# Designing an antibody Fv against a Thermoplasma ArsR-related protein

The target is a protein from Thermoplasma related to the ArsR transcription regulators.

Target sequence: MSHYISIMESSCKVIKLRSPDLSDYEDREKIVESLASKVRLAILDLMVEYGEVCTCELVPALGLSQPTITIHLSKLYEAGIIEKREVKKFTFYHINPRYSGIVESVLRLR

Starting Fv, numbered sequentially along each chain (H: marks heavy, L: marks light, and target residues carry no prefix): VH: EVQLQESGTELVKPGASVKISCKASGYTLTIPYIHWVKQRPEQGLEWIGYIKTYNGKTKYNEKFKVKATLTADQSSSTAYMQLNSLTSEDSAVYFCKRPGLSPENGEYWGQGTTLTVSS VL: DIELTQSPSSLSASLGGKVTITCKASQDIGFQLGWYQHKPGKGPRLLIHYAEVLQPGIPSRFRGSGSGRDYSFSISNLEGGDIATYYCLQRYSGYTFGGGTKLEIK

Predicted starting complex, target first:
């Protein structure tokens, strides 16, 4: 039995790769997907320039509706790329320092 | 910790040019925006312009558009400001600065470069 | 270009007192106004951004307010360490400093 199995493997050699656990990549997928938008990249570039921004500033800056801006901010926030803080009546968003390296790298792309 | 280190004090003659450097180091490797500010004791603070260090794009205060040229070397994390056709009006302290990436970091300022233009 | 008219150019006040500085923009700048403190021999220090939002570590006796074209900044319970020149800065279109206000405490 074991000899027969060994002969079959020799006559039809299969190069095996380890089977990756795709669940290991779910967070990275979410991060990369959150960056795949010219609008979200522009939002991040504004955060690099101003340190933090609020929705009211982004509306006139991008010429997009407030609900549209909120969706984009939500995608970045849910991926952990940006953090928020509330001060009085304002909600400010800034880049999560943990991810400043990847944000700067993506903004450097040509 | 992010630090901005400017080049040293300069004494130059009228009509010359000078190039001031601003080197970023520490936690943030490439500083995407470097701003330059002129400070004269009697005239206060004036914004000169900024440069996006990763692509070289600039924005200038119209007053300084001919006087100043902003450049950057991304590989050395250094921004430069060249001042041309120097006069006594250019005698000032020049600061570079960058915005903070979070509220807790605030802004980062260089130590200032004192430029003296005299014959 | 956006102009900022900062008033007054100088102030004198007593310890424990209150001062108010104003900054008027040539057009609506949508709260894109900061307040800086500048002491001799030191770099400028951002106190307030977005017209009314204190930077971390800045005491609440510093206050900013305003909208549109008209903004104000106040310091309550003045201390000797508040002796400085104060500047407004707009960042809506380019960057423009106000003319500054020199504060002295008698």
């Amino acid at each position: 039995m074991s000899h027969y199995i060994s002969i079959m493997e020799s006559s039809c050699k299969v190069i095996k790769l380890r089977s990756p656990d795709l669940s290991d990549y779910e967070d990275r997928e979410k991060i990369v997907e959150s960056l795949a938008s010219k609008v979200r990249l522009a939002i991040l570039d504004l955060m690099v320039e101003y340190g933090e921004v609020c929705t009211c500033e982004l509306v006139p800056a991008l010429g997009l509706s407030q609900p549209t801006i909120t969706i984009h901010l939500s995608k970045l926030y849910e991926a952990g790329i940006i953090e928020k803080r509330e001060v009085k009546k304002f909600t400010f968003y800034h880049i999560n320092p943990r991810y400043s390296g990847i944000v700067e790298s993506v903004l450097r792309l040509r | 910790e992010v630090q901005l280190q400017e080049s040293g004090t300069e004494l130059v003659k009228p009509g010359a040019s000078v190039k001031i450097s601003c080197k970023a180091s520490g936690y943030t490797l490439t500083i995407p925006y470097i701003h330059w500010v002129k400070q004269r004791p009697e005239q206060g603070l004036e914004w000169i312009g900024y440069i996006k260090t990763y692509n070289g794009k600039t924005k200038y205060n119209e007053k300084f558009k001919v006087k100043a040229t902003l450049t950057a070397d991304q590989s050395s994390s250094t921004a430069y400001m060249q001042l041309n056709s120097l006069t006594s009006e250019d005698s000032a302290v020049y600061f570079c600065k960058r915005p903070g990436l979070s509220p807790e970091n605030g802004e980062y300022w260089g130590q200032g470069t004192t430029l003296t233009v005299s014959s | 270009d956006i102009e900022l008219t900062q008033s007054p150019s100088s102030l004198s006040a007593s310890l424990g007192g209150k001062v108010t500085i104003t900054c008027k923009a040539s057009q609506d700048i949508g709260f894109q106004l900061g307040w800086y403190q500048h002491k001799p021999g030191k770099g400028p220090r951002l106190l307030i951004h977005y017209a009314e939002v204190l930077q971390p570590g800045i005491p609440s006796r510093f206050r900013g307010s305003g909208s549109g074209r008209d903004y104000s900044f106040s310091i309550s319970n003045l201390e000797g360490g508040d002796i400085a020149t104060y500047y407004c800065l707009q960042r809506y279109s380019g960057y423009t400093f106000g003319g500054g206000t020199k504060l002295e405490i008698k």

Every structure and every change in binding described here comes from computation, not from measurement.

## 1. H:G100D/H:P103G

For the H:G100D/H:P103G variant, predicted affinity falls relative to the starting design. These CDR-H3 substitutions remove a flexible glycine at one position and a rigid proline at another. Neither design settles into a reliable position on the target, so contacts cannot explain the loss. The starting design remains the running best.

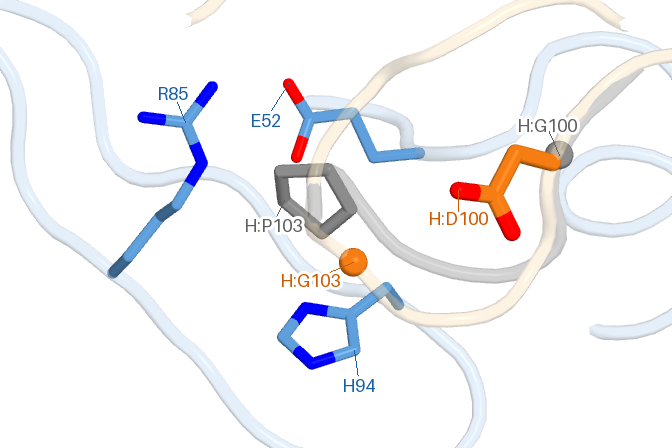
H:G100D and H:P103G near target E52, R85 and H94, with old side chains in gray, new ones in orange and target residues in blue. Only one of the repeated predictions is pictured each time, with dashes for its possible hydrogen bonds; the description keeps to bonds found in a majority of the models.

## 2. H:P32A/H:L101E

All told, the H:P32A/H:L101E variant is predicted to bind the target more strongly, and it becomes the running best. The model now places the Fv with confidence. H:A32 in CDR-H1 grazes V48, while H:E101 in CDR-H3 brushes H94, I95 and P97. Such light contacts suggest that the pair helps by changing how the loops sit, though neither substitution can be credited alone.

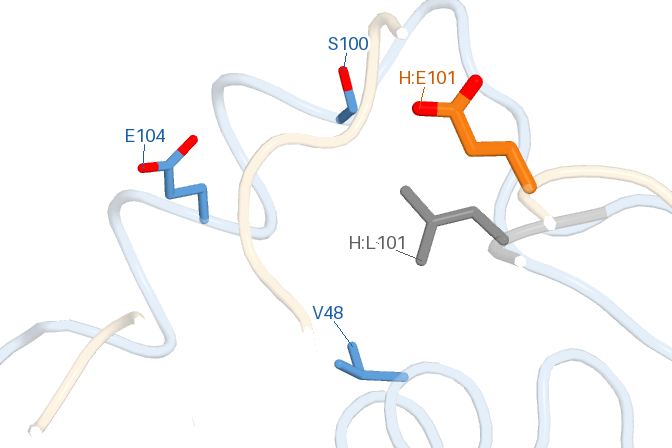
H:L101E, shown with target V48, S100 and E104.

## 3. H:Y33R/L:Y95W

H:Y33R/L:Y95W appears detrimental to predicted binding and is dropped. In the running best, H:Y33 of CDR-H1 rests against V48 and E49 on a target helix, and L:Y95 of CDR-L3 hydrogen-bonds to E49. Arginine replaces the first ring with a flexible, charged chain, and tryptophan lacks the second tyrosine's hydroxyl. The variant has no dependable pose, and either change could be responsible.

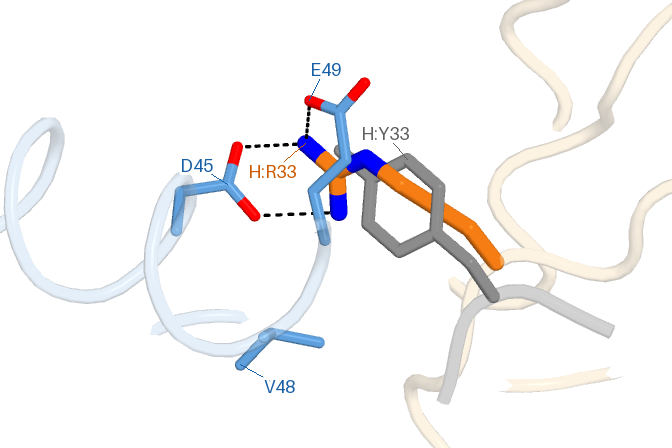
H:Y33R, shown with target D45, V48 and E49.

## 4. H:T30R/H:K52R

The thing to know about H:T30R/H:K52R is that it leaves the modelled interaction about where it was. In CDR-H1, the hydrogen bond from H:T30 to E104 gives way to packing by the arginine. In CDR-H2, H:R52 keeps the lysine's salt bridge with D45, and nearby H:Y54 gains packing against D45. Either positive side chain seems able to serve this aspartate. The running best stands.

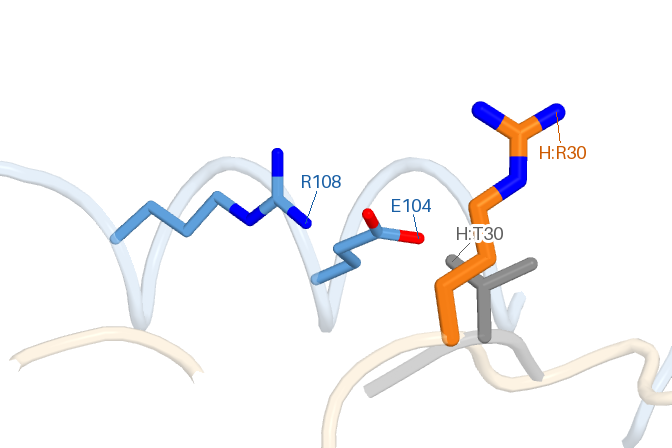
H:T30R, shown with target E104 and R108.

## 5. H:Y54S/L:Q32P

For H:Y54S/L:Q32P, the predicted result is rough parity with the running best. H:Y54 hydrogen-bonds to D45 and leans on L107, whereas the small serine only skims R108. Proline in CDR-L1 gives up the hydrogen bond from L:Q32 to E57, and the light chain also loses contacts with C54, Y50 and E49.

Meanwhile, H:T30 and H:I31 gain backbone hydrogen bonds to E104, and H:T30 gains a hydrogen bond to R108. The heavy chain's gains may offset the losses. Neither substitution is kept.

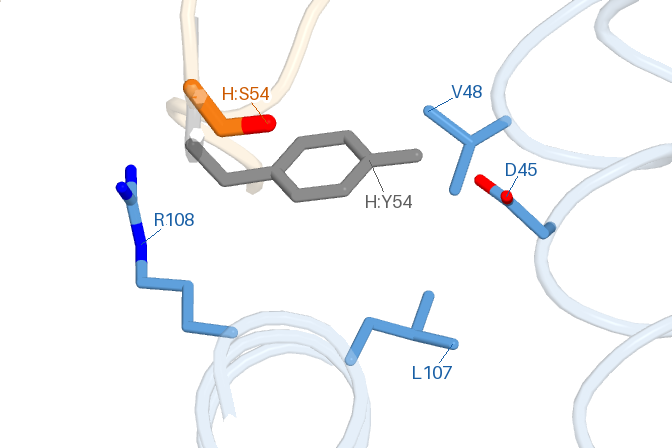
H:Y54S, shown with target D45, V48, L107 and R108.

## 6. H:Y33E

With H:Y33E, predicted affinity falls below that of the running best, and the tyrosine stays. Its packing against V48 and E49 gives way to an uncertain pose. A glutamate near acidic D45 and E49 could be repelled, but positive arginine also fared poorly here as part of a pair. The likelier common cause is loss of the aromatic ring.

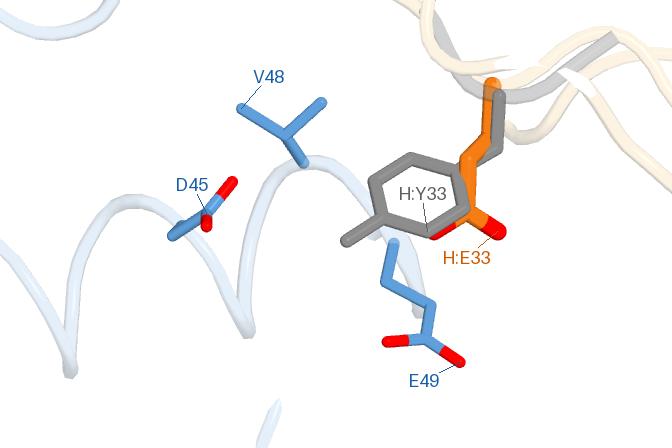
H:Y33E, shown with target D45, V48 and E49.

## 7. H:Y54F/H:N105Q

Taken together, H:Y54F/H:N105Q is predicted to bind more strongly and becomes the running best. Phenylalanine keeps the ring against hydrophobic L107 while giving up the hydrogen bond to D45, so that bond looks dispensable. Position H:105 in CDR-H3 makes no lasting contact as either asparagine or glutamine, but neighboring H:P103 gains packing against E52. A small loop adjustment may contribute, and the two substitutions' shares cannot be separated.

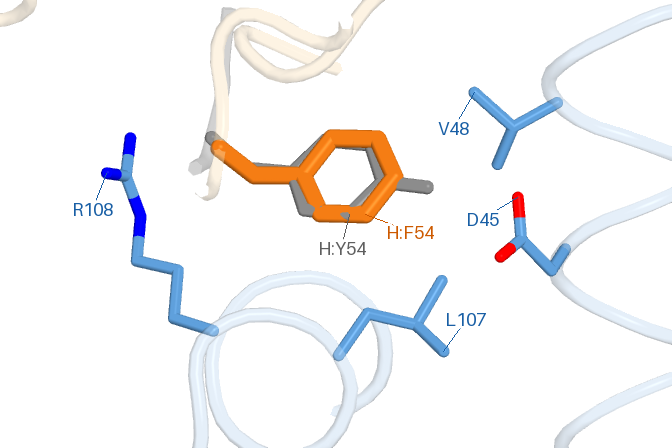
H:Y54F, shown with target D45, V48, L107 and R108.

## 8. H:S102T

H:S102T appears beneficial to predicted binding and is carried forward. The CDR-H3 serine only brushes H94, whereas threonine packs against both H94 and P97. Its extra methyl group plausibly fills space beside these rings, and its branching may steady the loop. Packing also appears elsewhere: H:L29 against E104, H:I31 against R108 and H:F54 against D45.

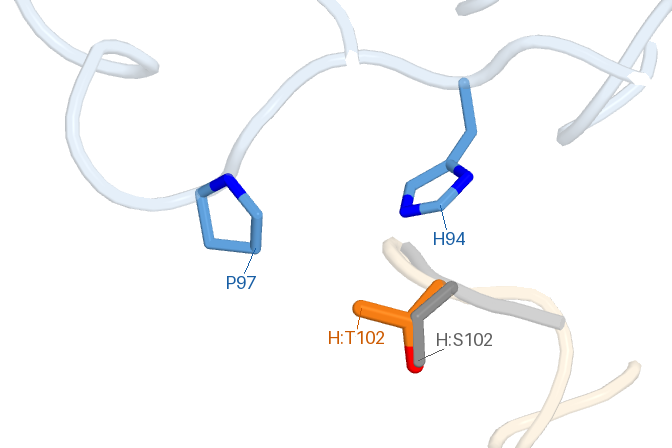
H:S102T, shown with target H94 and P97.

## 9. H:I31L

On its own, H:I31L leaves the predicted interaction essentially unchanged. Both isomers contact V48 and E104, but leucine trades L107 and R108 for S100 and V103, further back along the same helix. H:L29 loses its packing against S100 and E104, and H:F54 comes away from D45. The patch seems to accept either hydrophobic shape, and the running best keeps isoleucine.

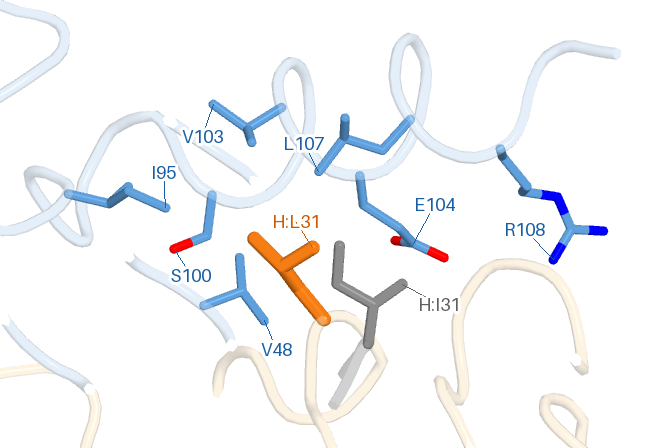
H:I31L, shown with target V48, S100, V103, E104, L107 and R108.

## 10. H:P103A/L:Y50L

The H:P103A/L:Y50L variant shows a large loss in predicted binding relative to the running best and is discarded. Alanine still reaches E52 and R85 but loses the proline's contact with H94. In CDR-L2, leucine keeps the tyrosine's contacts with E57, F90 and F92 but misses C54. H:L29 and H:I31 also lose packing against E104 and R108, respectively.

Both substitutions replace a ring with a smaller side chain. Looser packing and a less rigid CDR-H3 could each contribute.

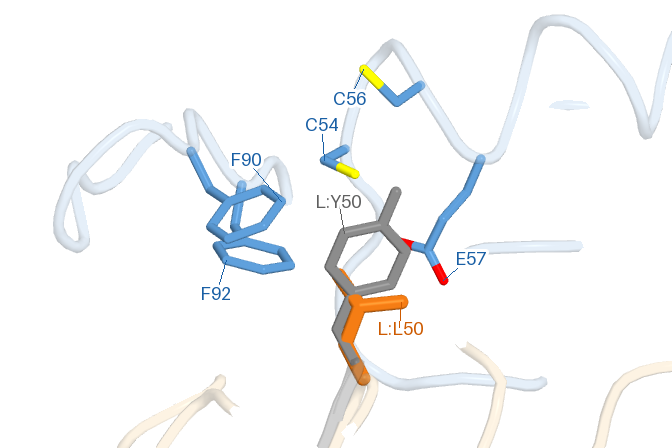
L:Y50L, shown with target C54, E57, F90 and F92.

## 11. H:Y33M/H:P103Y

For H:Y33M/H:P103Y, predicted affinity falls sharply, so the running best is unchanged. By now H:Y33 hydrogen-bonds to D45 and packs against D45, V48 and E49, of which methionine retains only E49. Tyrosine at H:103 packs against R85 and hydrogen-bonds to it, but abandons E52 and H94.

The salt bridge from H:K52 moves from D45 to E49, L:Y95 loses its bond to E49, and L:E52 gains packing against K88. These new contacts apparently cannot make up for the original fit, although the blame cannot be assigned to one substitution.

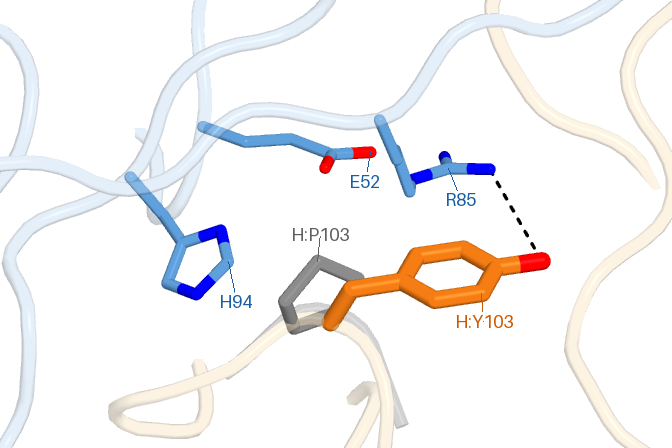
H:P103Y, shown with target E52, R85 and H94.

## 12. H:I31L/L:L54W

Overall, the H:I31L/L:L54W variant is expected to bind more strongly, and both substitutions enter the running best. H:L31 shifts toward S100 and V103 as before. In CDR-L2, L:L54 only grazes R85, whereas tryptophan packs against K88 and comes with a backbone hydrogen bond to R85. H:F54 gains a backbone hydrogen bond to R108, while H:L29 loses packing and H:T30 loses its bond to E104.

Because H:I31L alone was neutral on the same background, the tryptophan probably drives the gain. Its broad ring suits the long hydrocarbon stretch of a lysine side chain.

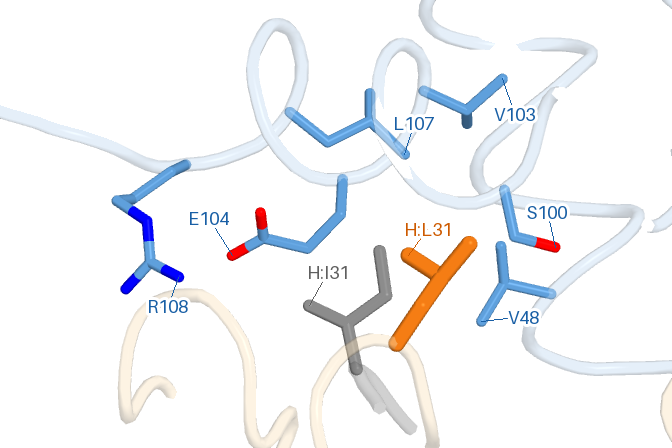
H:I31L, shown with target V48, S100, V103, E104, L107 and R108.

## 13. H:P99A

H:P99A appears favorable for predicted binding and is kept. The CDR-H3 proline lightly touches V48, E49 and G51, and alanine does the same while also grazing Y50. That small difference hardly explains the gain. Releasing the proline's backbone constraint may let the loop settle more comfortably.

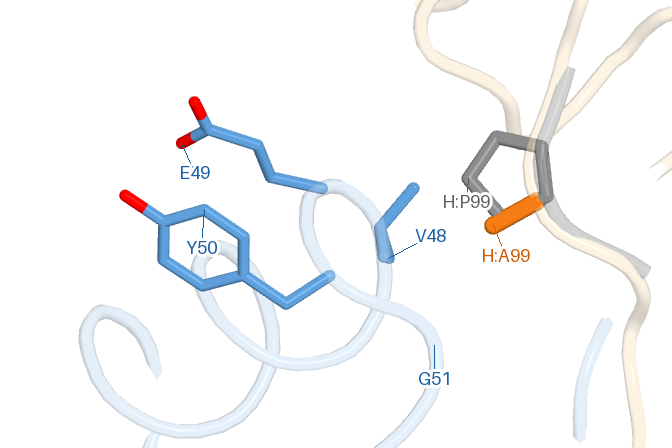
H:P99A, shown with target V48, E49, Y50 and G51.

## 14. L:V53I

L:V53I makes little difference to the modelled interaction. This CDR-L2 position sits against V87, F90 and F92, a hydrophobic patch on the target's strands. Isoleucine keeps these contacts and shares valine's branching close to the backbone, though adjacent L:E52 loses its packing against F90. The extra carbon seems tolerated without benefit, and valine stays.

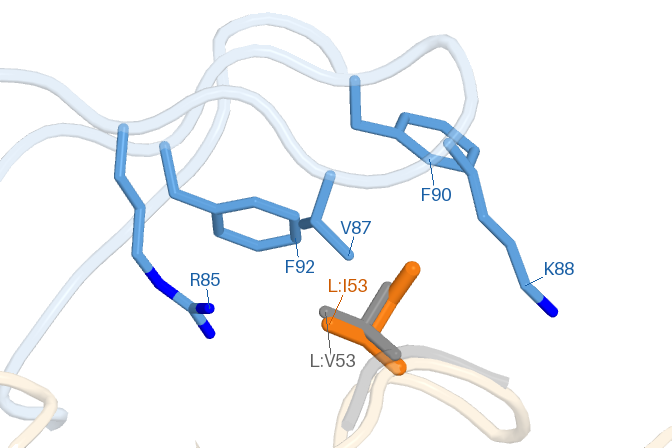
L:V53I, shown with target V87, F90 and F92.

## 15. L:V53F

For L:V53F, the predicted result is a loss relative to the running best. Phenylalanine still contacts V87, F90 and F92, but its neighbors suffer. L:Y50 and L:E52 both come away from F90, and L:E52 loses its backbone hydrogen bond to K88. The bulky ring probably props the loop off the surface, and it is not kept.

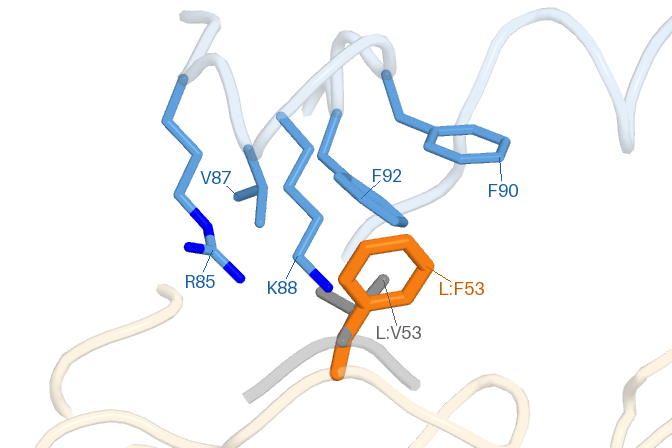
L:V53F, shown with target V87, K88, F90 and F92.

## 16. L:V53L/L:Y95N

With L:V53L/L:Y95N, predicted affinity drops steeply, and neither substitution is kept. Leucine holds V87 and F92 but loses F90. The shorter asparagine gives up the tyrosine's hydrogen bond to E49 and finds no stable partner. L:H49 loses its hydrogen bond and packing with E52, and H:F54 leaves E104.

New hydrogen bonds from L:Y50 to E57 and the backbone of E52 apparently do not compensate. Either substitution could account for much of the loss.

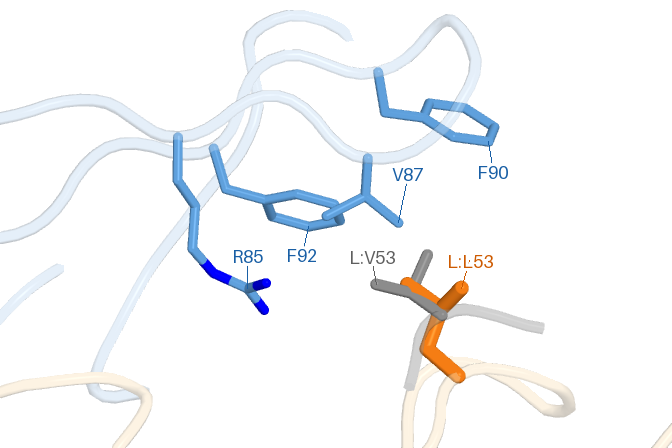
L:V53L, shown with target R85, V87, F90 and F92.

## The final design

The best design overall is the one from trial 13. It carries H:I31L/H:P32A/H:Y54F/H:P99A/H:L101E/H:S102T/H:N105Q/L:L54W, has a confidently modelled interface and is predicted to bind far better than the start.

Final sequence: VH: EVQLQESGTELVKPGASVKISCKASGYTLTLAYIHWVKQRPEQGLEWIGYIKTFNGKTKYNEKFKVKATLTADQSSSTAYMQLNSLTSEDSAVYFCKRAGETPEQGEYWGQGTTLTVSS VL: DIELTQSPSSLSASLGGKVTITCKASQDIGFQLGWYQHKPGKGPRLLIHYAEVWQPGIPSRFRGSGSGRDYSFSISNLEGGDIATYYCLQRYSGYTFGGGTKLEIK

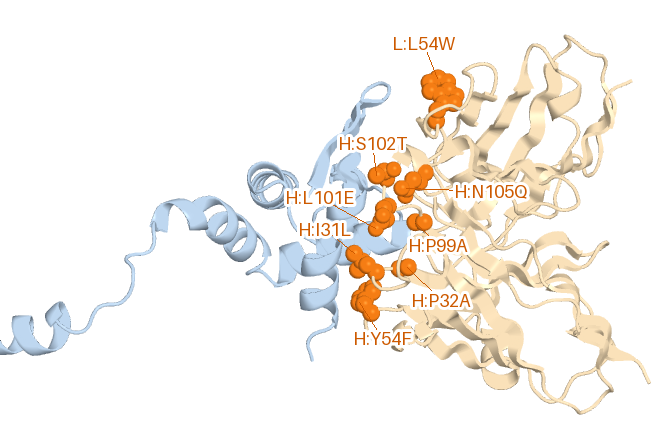
The whole final complex, with the target in pale blue, the Fv in pale orange and side chains that differ from the start as orange spheres.

## What this target wants from a binder

On the helix carrying D45, V48 and E49, the predictions favor tyrosine at H:33, which provides both packing and a hydrogen bond. It is supported by a positive side chain at H:52 for D45 and by the bond from L:Y95 to E49. Along the helix from S100 to L107, they favor hydrophobic contact, with leucine or isoleucine at H:31 and phenylalanine at H:54.

In CDR-H3, the favored arrangement is alanine at H:99, glutamate at H:101 and threonine at H:102 beside P97, and proline at H:103 against E52, R85 and H94.

On the target's strands, the predictions favor tyrosine at L:50 against F90 and F92, a compact valine or isoleucine at L:53, and tryptophan at L:54 against K88. Polar contacts complete the modelled interface: L:E52 with K88, L:Q32 and L:R91 with E57, and framework residues L:H49 with E52 and H:Q74 with R108.

The clearest things to avoid are glutamate in place of H:Y33 and a bulky ring at L:53. Every variant that replaced H:P103, L:Y50 or L:Y95 also lost predicted binding, but always alongside another substitution, so the case for preserving each is less certain.